The target is the protein annotated as "DNA polymerase, beta domain protein region", from bacteria.

Target sequence: MVKKIDSRVKNTIMEYISKLKKEINVIDVYLFGSYAKGNYHNDSDIDIAVISDQFKGDCIEDRLLLMRLRRDIDLRIEPHPFRPEDFTDEDPFVKEIKEYGIRIPF

Starting nanobody, numbered sequentially: QVQLQESGGGLVQPGGSLRLSCAASGFTFSGYYMSWVRQAPGEGREWVSSIFPGGGSTYYADSVKGRFTIARDNVKNTLYLLMDSLKSDDTAVYYCARPPYAGRRVSWGQGTQVTVSS

All structures and binding outcomes here are computed predictions, not measurements.

## Design 1: G31Y and S57Y

Q: Would G31Y and S57Y make the complex more or less stable?

A: Less stable, by prediction, so the starting nanobody remains our reference, the best design so far. The small residues at 31 in CDR1 and 57 in CDR2 only graze the target, while the tyrosines rest against its I60 and E78, respectively. These closer contacts don't explain the loss.

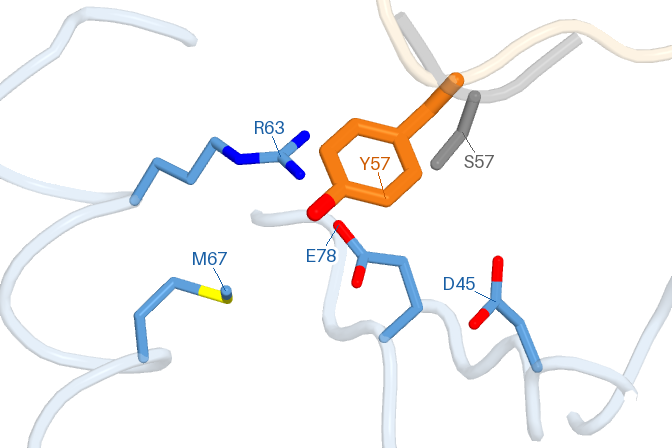
S57Y near target D45, R63, M67 and E78, with the old side chain gray, the new one orange and target residues blue. Only one of the repeated predictions is pictured each time, with dashes for its possible hydrogen bonds; the description keeps to bonds found in a majority of the models.

## Design 2: Y33F and S57I

Q: Where do Y33F and S57I leave the binder?

A: Behind the reference in predicted binding. Removing the hydroxyl from CDR1's Y33 removes its hydrogen bond to target D91. Although I57 meets target R63, binder S50 and F52 lose target F93, and binder Y59 loses its hydrogen bond to target D47.

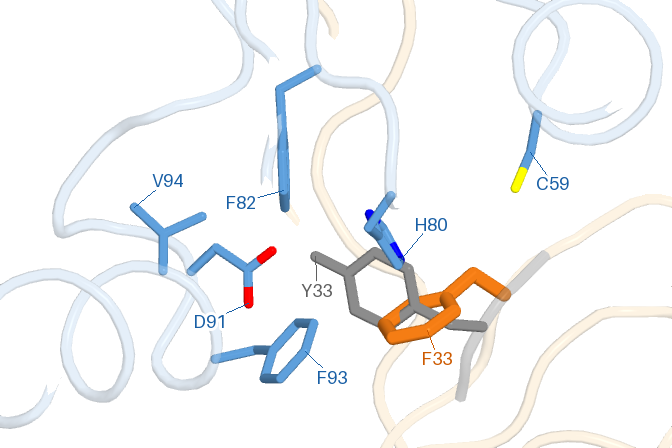
Y33F among target H80, F82, D91 and F93.

## Design 3: G54R and V106Y

Q: Is G54R with V106Y a downgrade?

A: Yes, a predicted downgrade. R54 in CDR2 hardly reaches the target. In CDR3, Y106 hydrogen-bonds to target D91 but gives up valine's backbone hydrogen bond to target E90, which binder R105 also leaves. Losing E90 may outweigh the contacts gained by binder Y101.

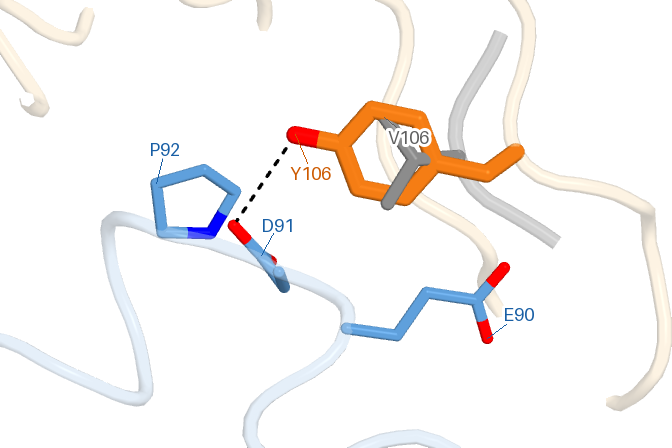
V106Y beside target E90, D91 and P92.

## Design 4: Y33R and V106K

Q: Do Y33R and V106K make a stronger or weaker binder?

A: Far weaker, as modelled, with no reliable bound structure. Positive charges might seem suited to target E90 and D91, but they replace a ring lying against target F82 and F93 and a valine already fitted against those acids.

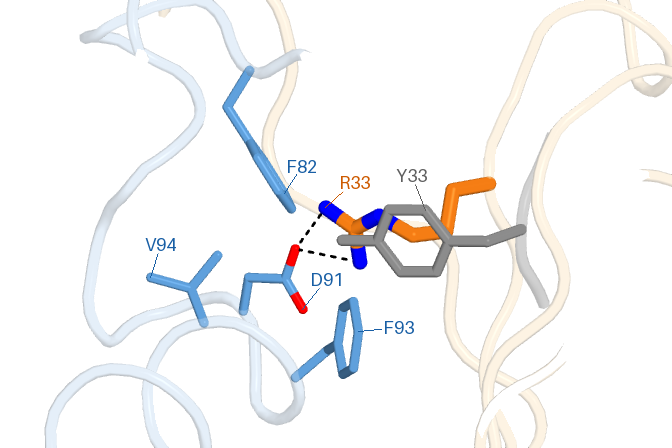
Y33R with target F82, D91, F93 and V94.

## Design 5: Y33F and G54R

Q: With Y33F and G54R, does the complex gain or lose stability?

A: It is predicted to lose a great deal. F33 lacks the hydroxyl that bonds to target D91, and arginine may restrict CDR2 where glycine allowed flexibility. The binder's placement is too uncertain to confirm either explanation.

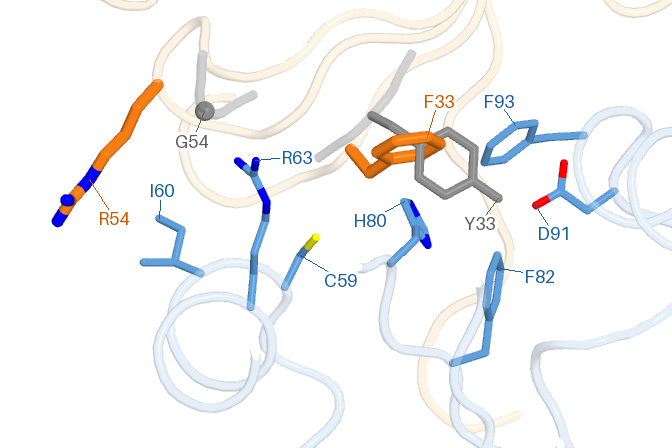
Y33F and G54R with target I60, R63, D91 and F93.

## Design 6: Y33F and R105Y

Q: How does Y33F with R105Y compare with the reference?

A: It falls far behind in the prediction, and its contacts cannot be trusted. The pair removes both the hydroxyl facing target D91 and a CDR3 positive charge beside target E90, plausibly weakening the hold on that acidic loop.

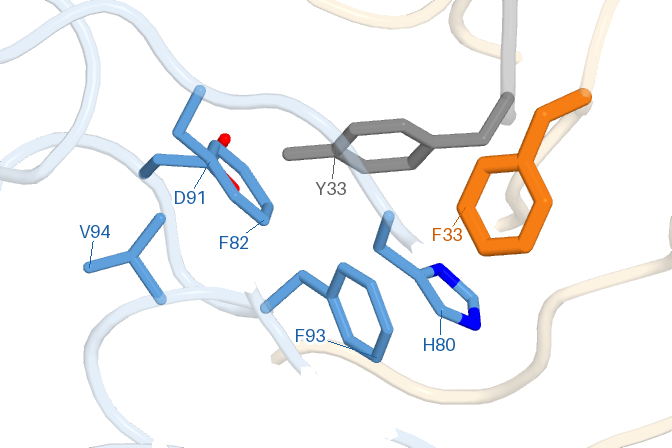
Y33F near target F82, D91, F93 and V94.

## Design 7: Y33R and P99I

Q: Are Y33R and P99I a step down?

A: Yes, a large predicted one, with no dependable binding geometry. Binder P99 only brushes target D91 but may help shape CDR3, while Y33R again removes an aromatic partner for target F82 and F93.

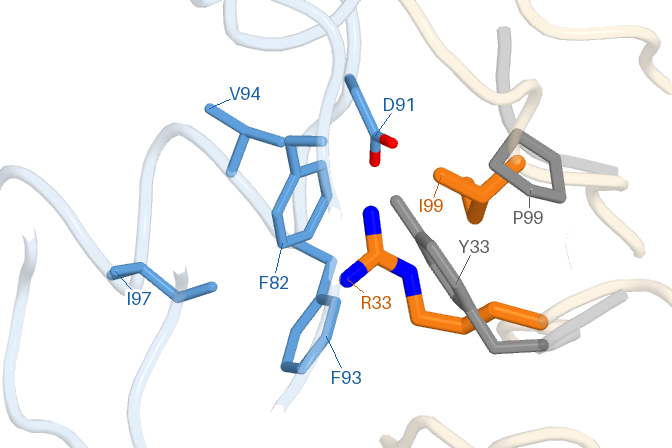
Y33R and P99I, laid onto the reference's pose, near target F82, D91 and F93.

## Design 8: S35T and Y101R

Q: Do S35T and Y101R strengthen or weaken binding?

A: They strengthen predicted binding, and both enter the reference. Where CDR3's Y101 made only glancing contact, R101 lies against target G57 and hydrogen-bonds to its backbone, a good use of arginine's reach. T35 in CDR1, like serine, just skims target F93. Binder Y33, P53 and S57 gain contacts too. The arginine's change is more visible, but neither mutation is tested alone.

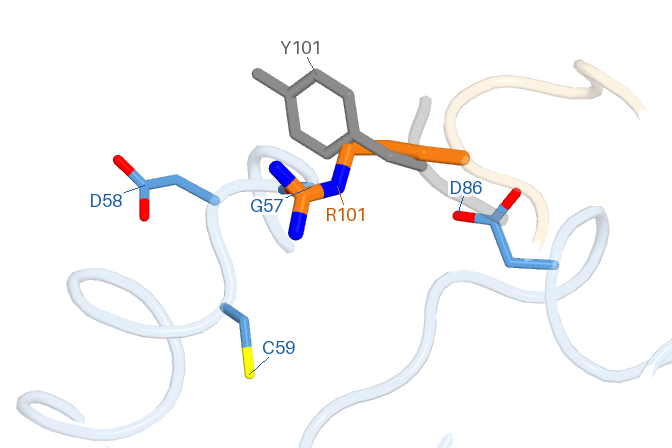
Y101R near target G57, D58, C59 and D86.

## Design 9: R105N and V106H

Q: Would R105N and V106H give a more or less stable complex?

A: Less stable, as computed. In the new reference, R105 forms a salt bridge with target E90, which short, neutral asparagine cannot replace. H106 still touches target E90 and D91, but the backbone hydrogen bond is gone.

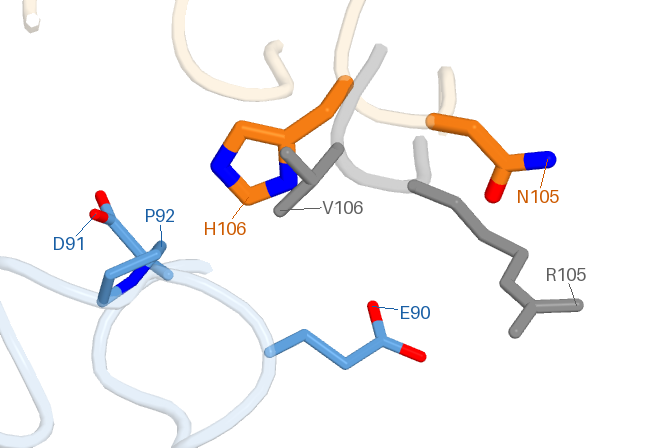
R105N and V106H beside target E90, D91 and P92.

## Design 10: F52S and V106N

Q: Where does the design with F52S and V106N stand?

A: Far behind the reference in predicted binding, with no convincing placement on the target. CDR2's F52 had covered target C59, H80 and F93, and V106 had leaned on target E90 and D91. Small polar replacements probably sacrifice that packing.

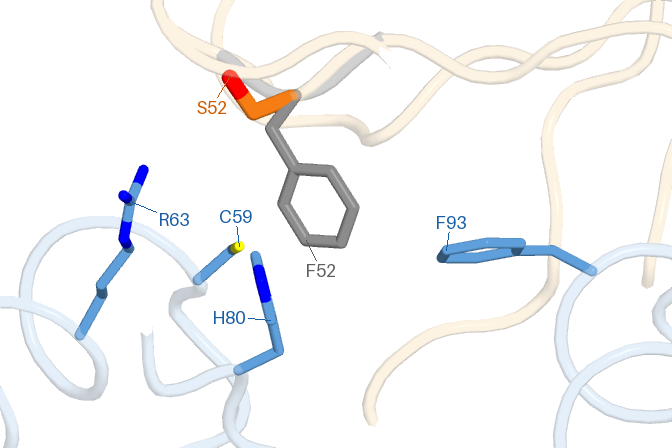
F52S, laid onto the reference's pose, near target C59, R63, H80 and F93.

## Design 11: S57T and A102G

Q: Should S57T with A102G count as a downgrade?

A: No, it is a predicted upgrade and becomes the reference. T57 keeps serine's hydrogen bond to target E78 but drops the one to target R63. G102 in CDR3 retains the backbone hydrogen bond to target D86. The contacts don't explain the gain, though glycine may let the loop sit more comfortably.

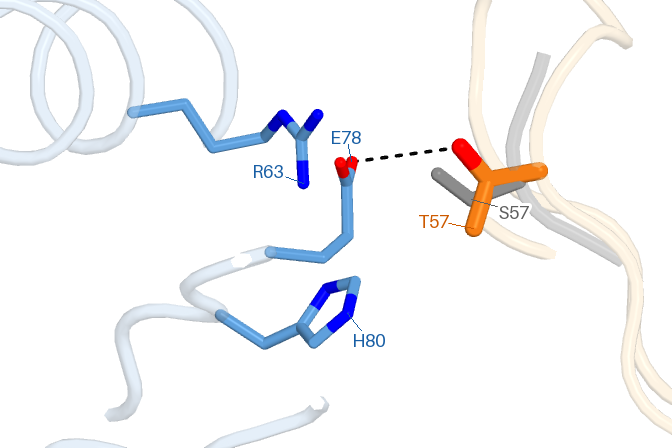
S57T near target R63, E78 and H80.

## Design 12: P100G and R104S

Q: Is the binder stronger or weaker with P100G and R104S?

A: Stronger in the prediction, so both CDR3 mutations carry forward. G100 gives up proline's contact with target D91 and merely grazes target D86, while neither residue at 104 holds the target steadily. With no new bond to point to, a more relaxed loop is only a guess.

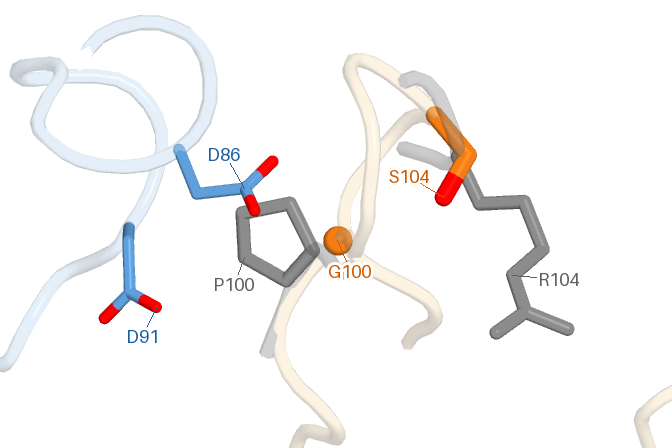
P100G and R104S with target D86 and D91.

## Design 13: F52Q and S104K

Q: What would F52Q and S104K do to the complex's stability?

A: They are expected to lower it. Q52 gains a hydrogen bond to target E78 and stays against target H80, but loses target F93. K104 scarcely reaches target D86. A polar bond seems a poor trade for aromatic packing here.

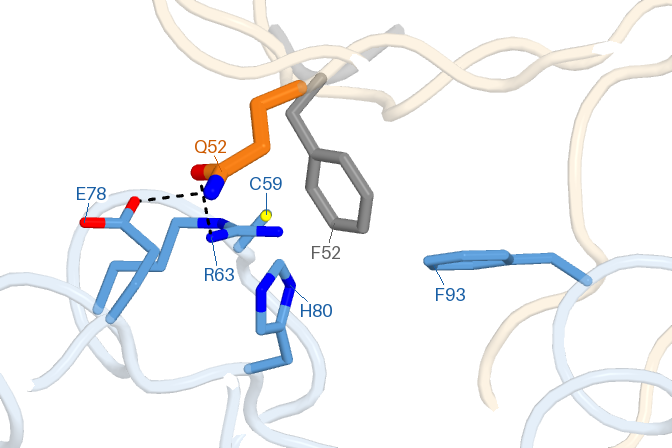
F52Q among target R63, E78, H80 and F93.

## Design 14: G102A and V106T

Q: Do G102A and V106T put the binder ahead of or behind the reference?

A: Far behind, as modelled. Both positions keep their backbone hydrogen bonds, and T106 even adds a bond to target E90. However, valine's packing against target E90 and D91 disappears, as do binder R105's salt bridge and binder Y33's packing against D91. Threonine has valine's shape, so its polarity may be part of the problem.

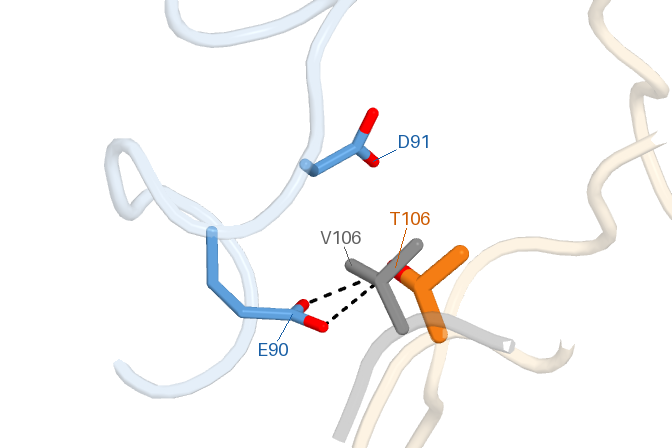
V106T beside target E90 and D91.

## Design 15: Y33R and G102A

Q: Is Y33R with G102A a step backward?

A: Yes, by prediction. R33 makes a salt bridge with target D91 and still touches target F93, but loses target F82. A102 keeps the backbone bond to target D86. Charge pairing may not make up for the ring, although alanine could share the blame.

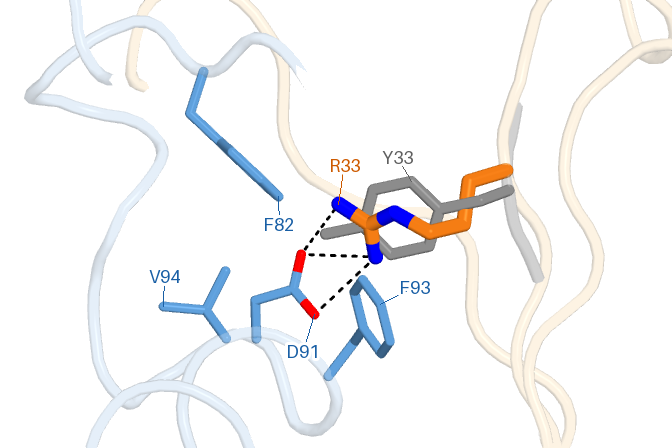
Y33R among target F82, D91, F93 and V94.

## Design 16: R101F and R105Q

Q: Do R101F and R105Q tighten or loosen binding?

A: They greatly loosen predicted binding. F101 rests on target G57 and D58 but cannot donate arginine's hydrogen bond, and Q105 loses the salt bridge to target E90. Removing two positive charges probably suits this acidic surface poorly.

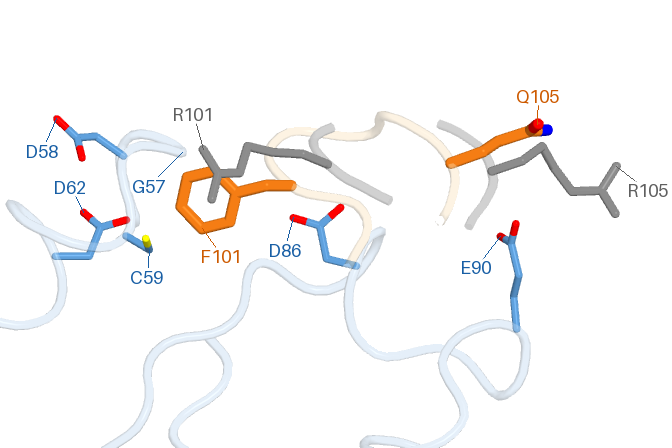
R101F and R105Q with target G57, D58, D86 and E90.

## Design 17: R101F and G102A

Q: Is the complex more or less stable with R101F and G102A?

A: Much less stable, as computed. F101 touches target G57 without bonding to it, and binder positions 102 and 103 both lose their backbone hydrogen bonds to target D86. This stretch of CDR3 appears to work as a unit.

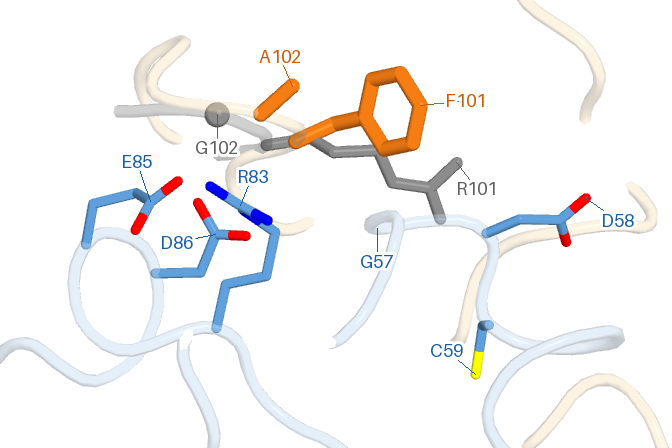
R101F and G102A near target G57, R83 and D86.

## Design 18: T35S and R101Y

Q: Where do the reversions T35S and R101Y leave the binder?

A: Behind the reference in predicted binding. S35 remains marginal, while Y101 spreads over target G57, D58, C59 and P81 and hydrogen-bonds to target D62. Yet the G57 backbone bond is lost, binder T57 switches from target E78 to D45, and binder Y59 stops packing against target H80. Broader contact at 101 may come at CDR2's expense.

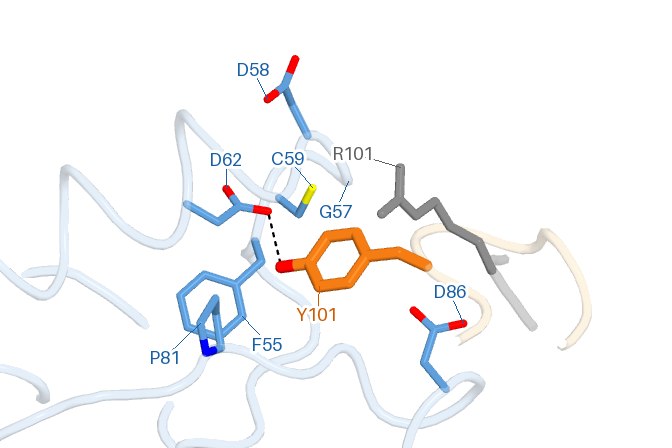
R101Y among target G57, D58, C59, D62 and P81.

## Design 19: Y59I and P99A

Q: Do Y59I and P99A amount to a downgrade?

A: Yes, a large predicted one. CDR2's Y59 sets its ring against target F32 and F93 and hydrogen-bonds to target D47 and H80. Isoleucine keeps only the two phenylalanine contacts, and binder F52 also loses target F93. A99, like proline, only skims target D91, so position 59 is the likelier cause.

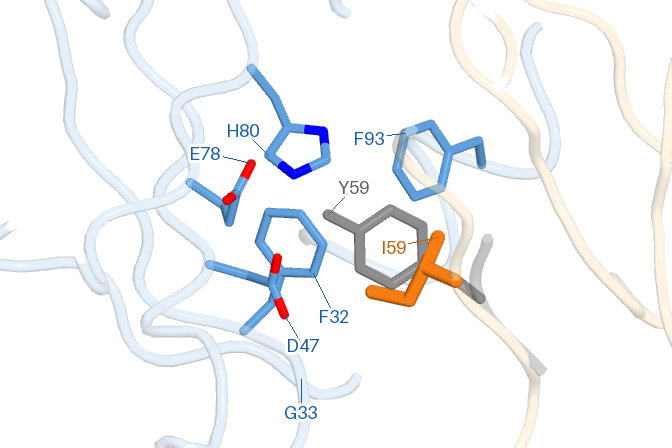
Y59I among target F32, D47, H80 and F93.

## What this target wants

Design 12 is the best overall, with far better predicted binding than the start and a confidently modelled interface. It carries S35T, S57T, P100G, Y101R, A102G and R104S.

Final sequence: QVQLQESGGGLVQPGGSLRLSCAASGFTFSGYYMTWVRQAPGEGREWVSSIFPGGGTTYYADSVKGRFTIARDNVKNTLYLLMDSLKSDDTAVYYCARPGRGGSRVSWGQGTQVTVSS

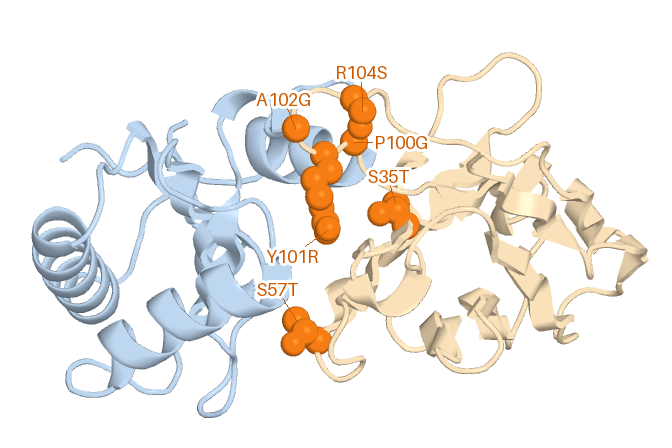
The final complex, with the target pale blue, the binder pale orange and the mutated side chains as orange spheres.

The predictions favor an aromatic cluster of binder Y33, W47, F52 and Y59 around target F93, with framework V37, W47 and W108 against target P92. Tyrosine seems to suit 33 and 59 because it both packs and hydrogen-bonds. At the edges, binder T57 offers a small hydroxyl-bearing side chain to target E78, and binder D62 pairs with target K37.

In CDR3, they favor arginine at 101 for the backbone of target G57, glycines at 102 and 103 for backbone bonds to target D86, and arginine at 105 plus a compact, nonpolar valine at 106 for target E90.

Since all mutations come in pairs, these individual preferences are inferences. Still, the predictions argue against replacing the central aromatics, neutralizing the two contacting arginines, or making 106 bulky or polar, even when doing so adds a hydrogen bond or salt bridge.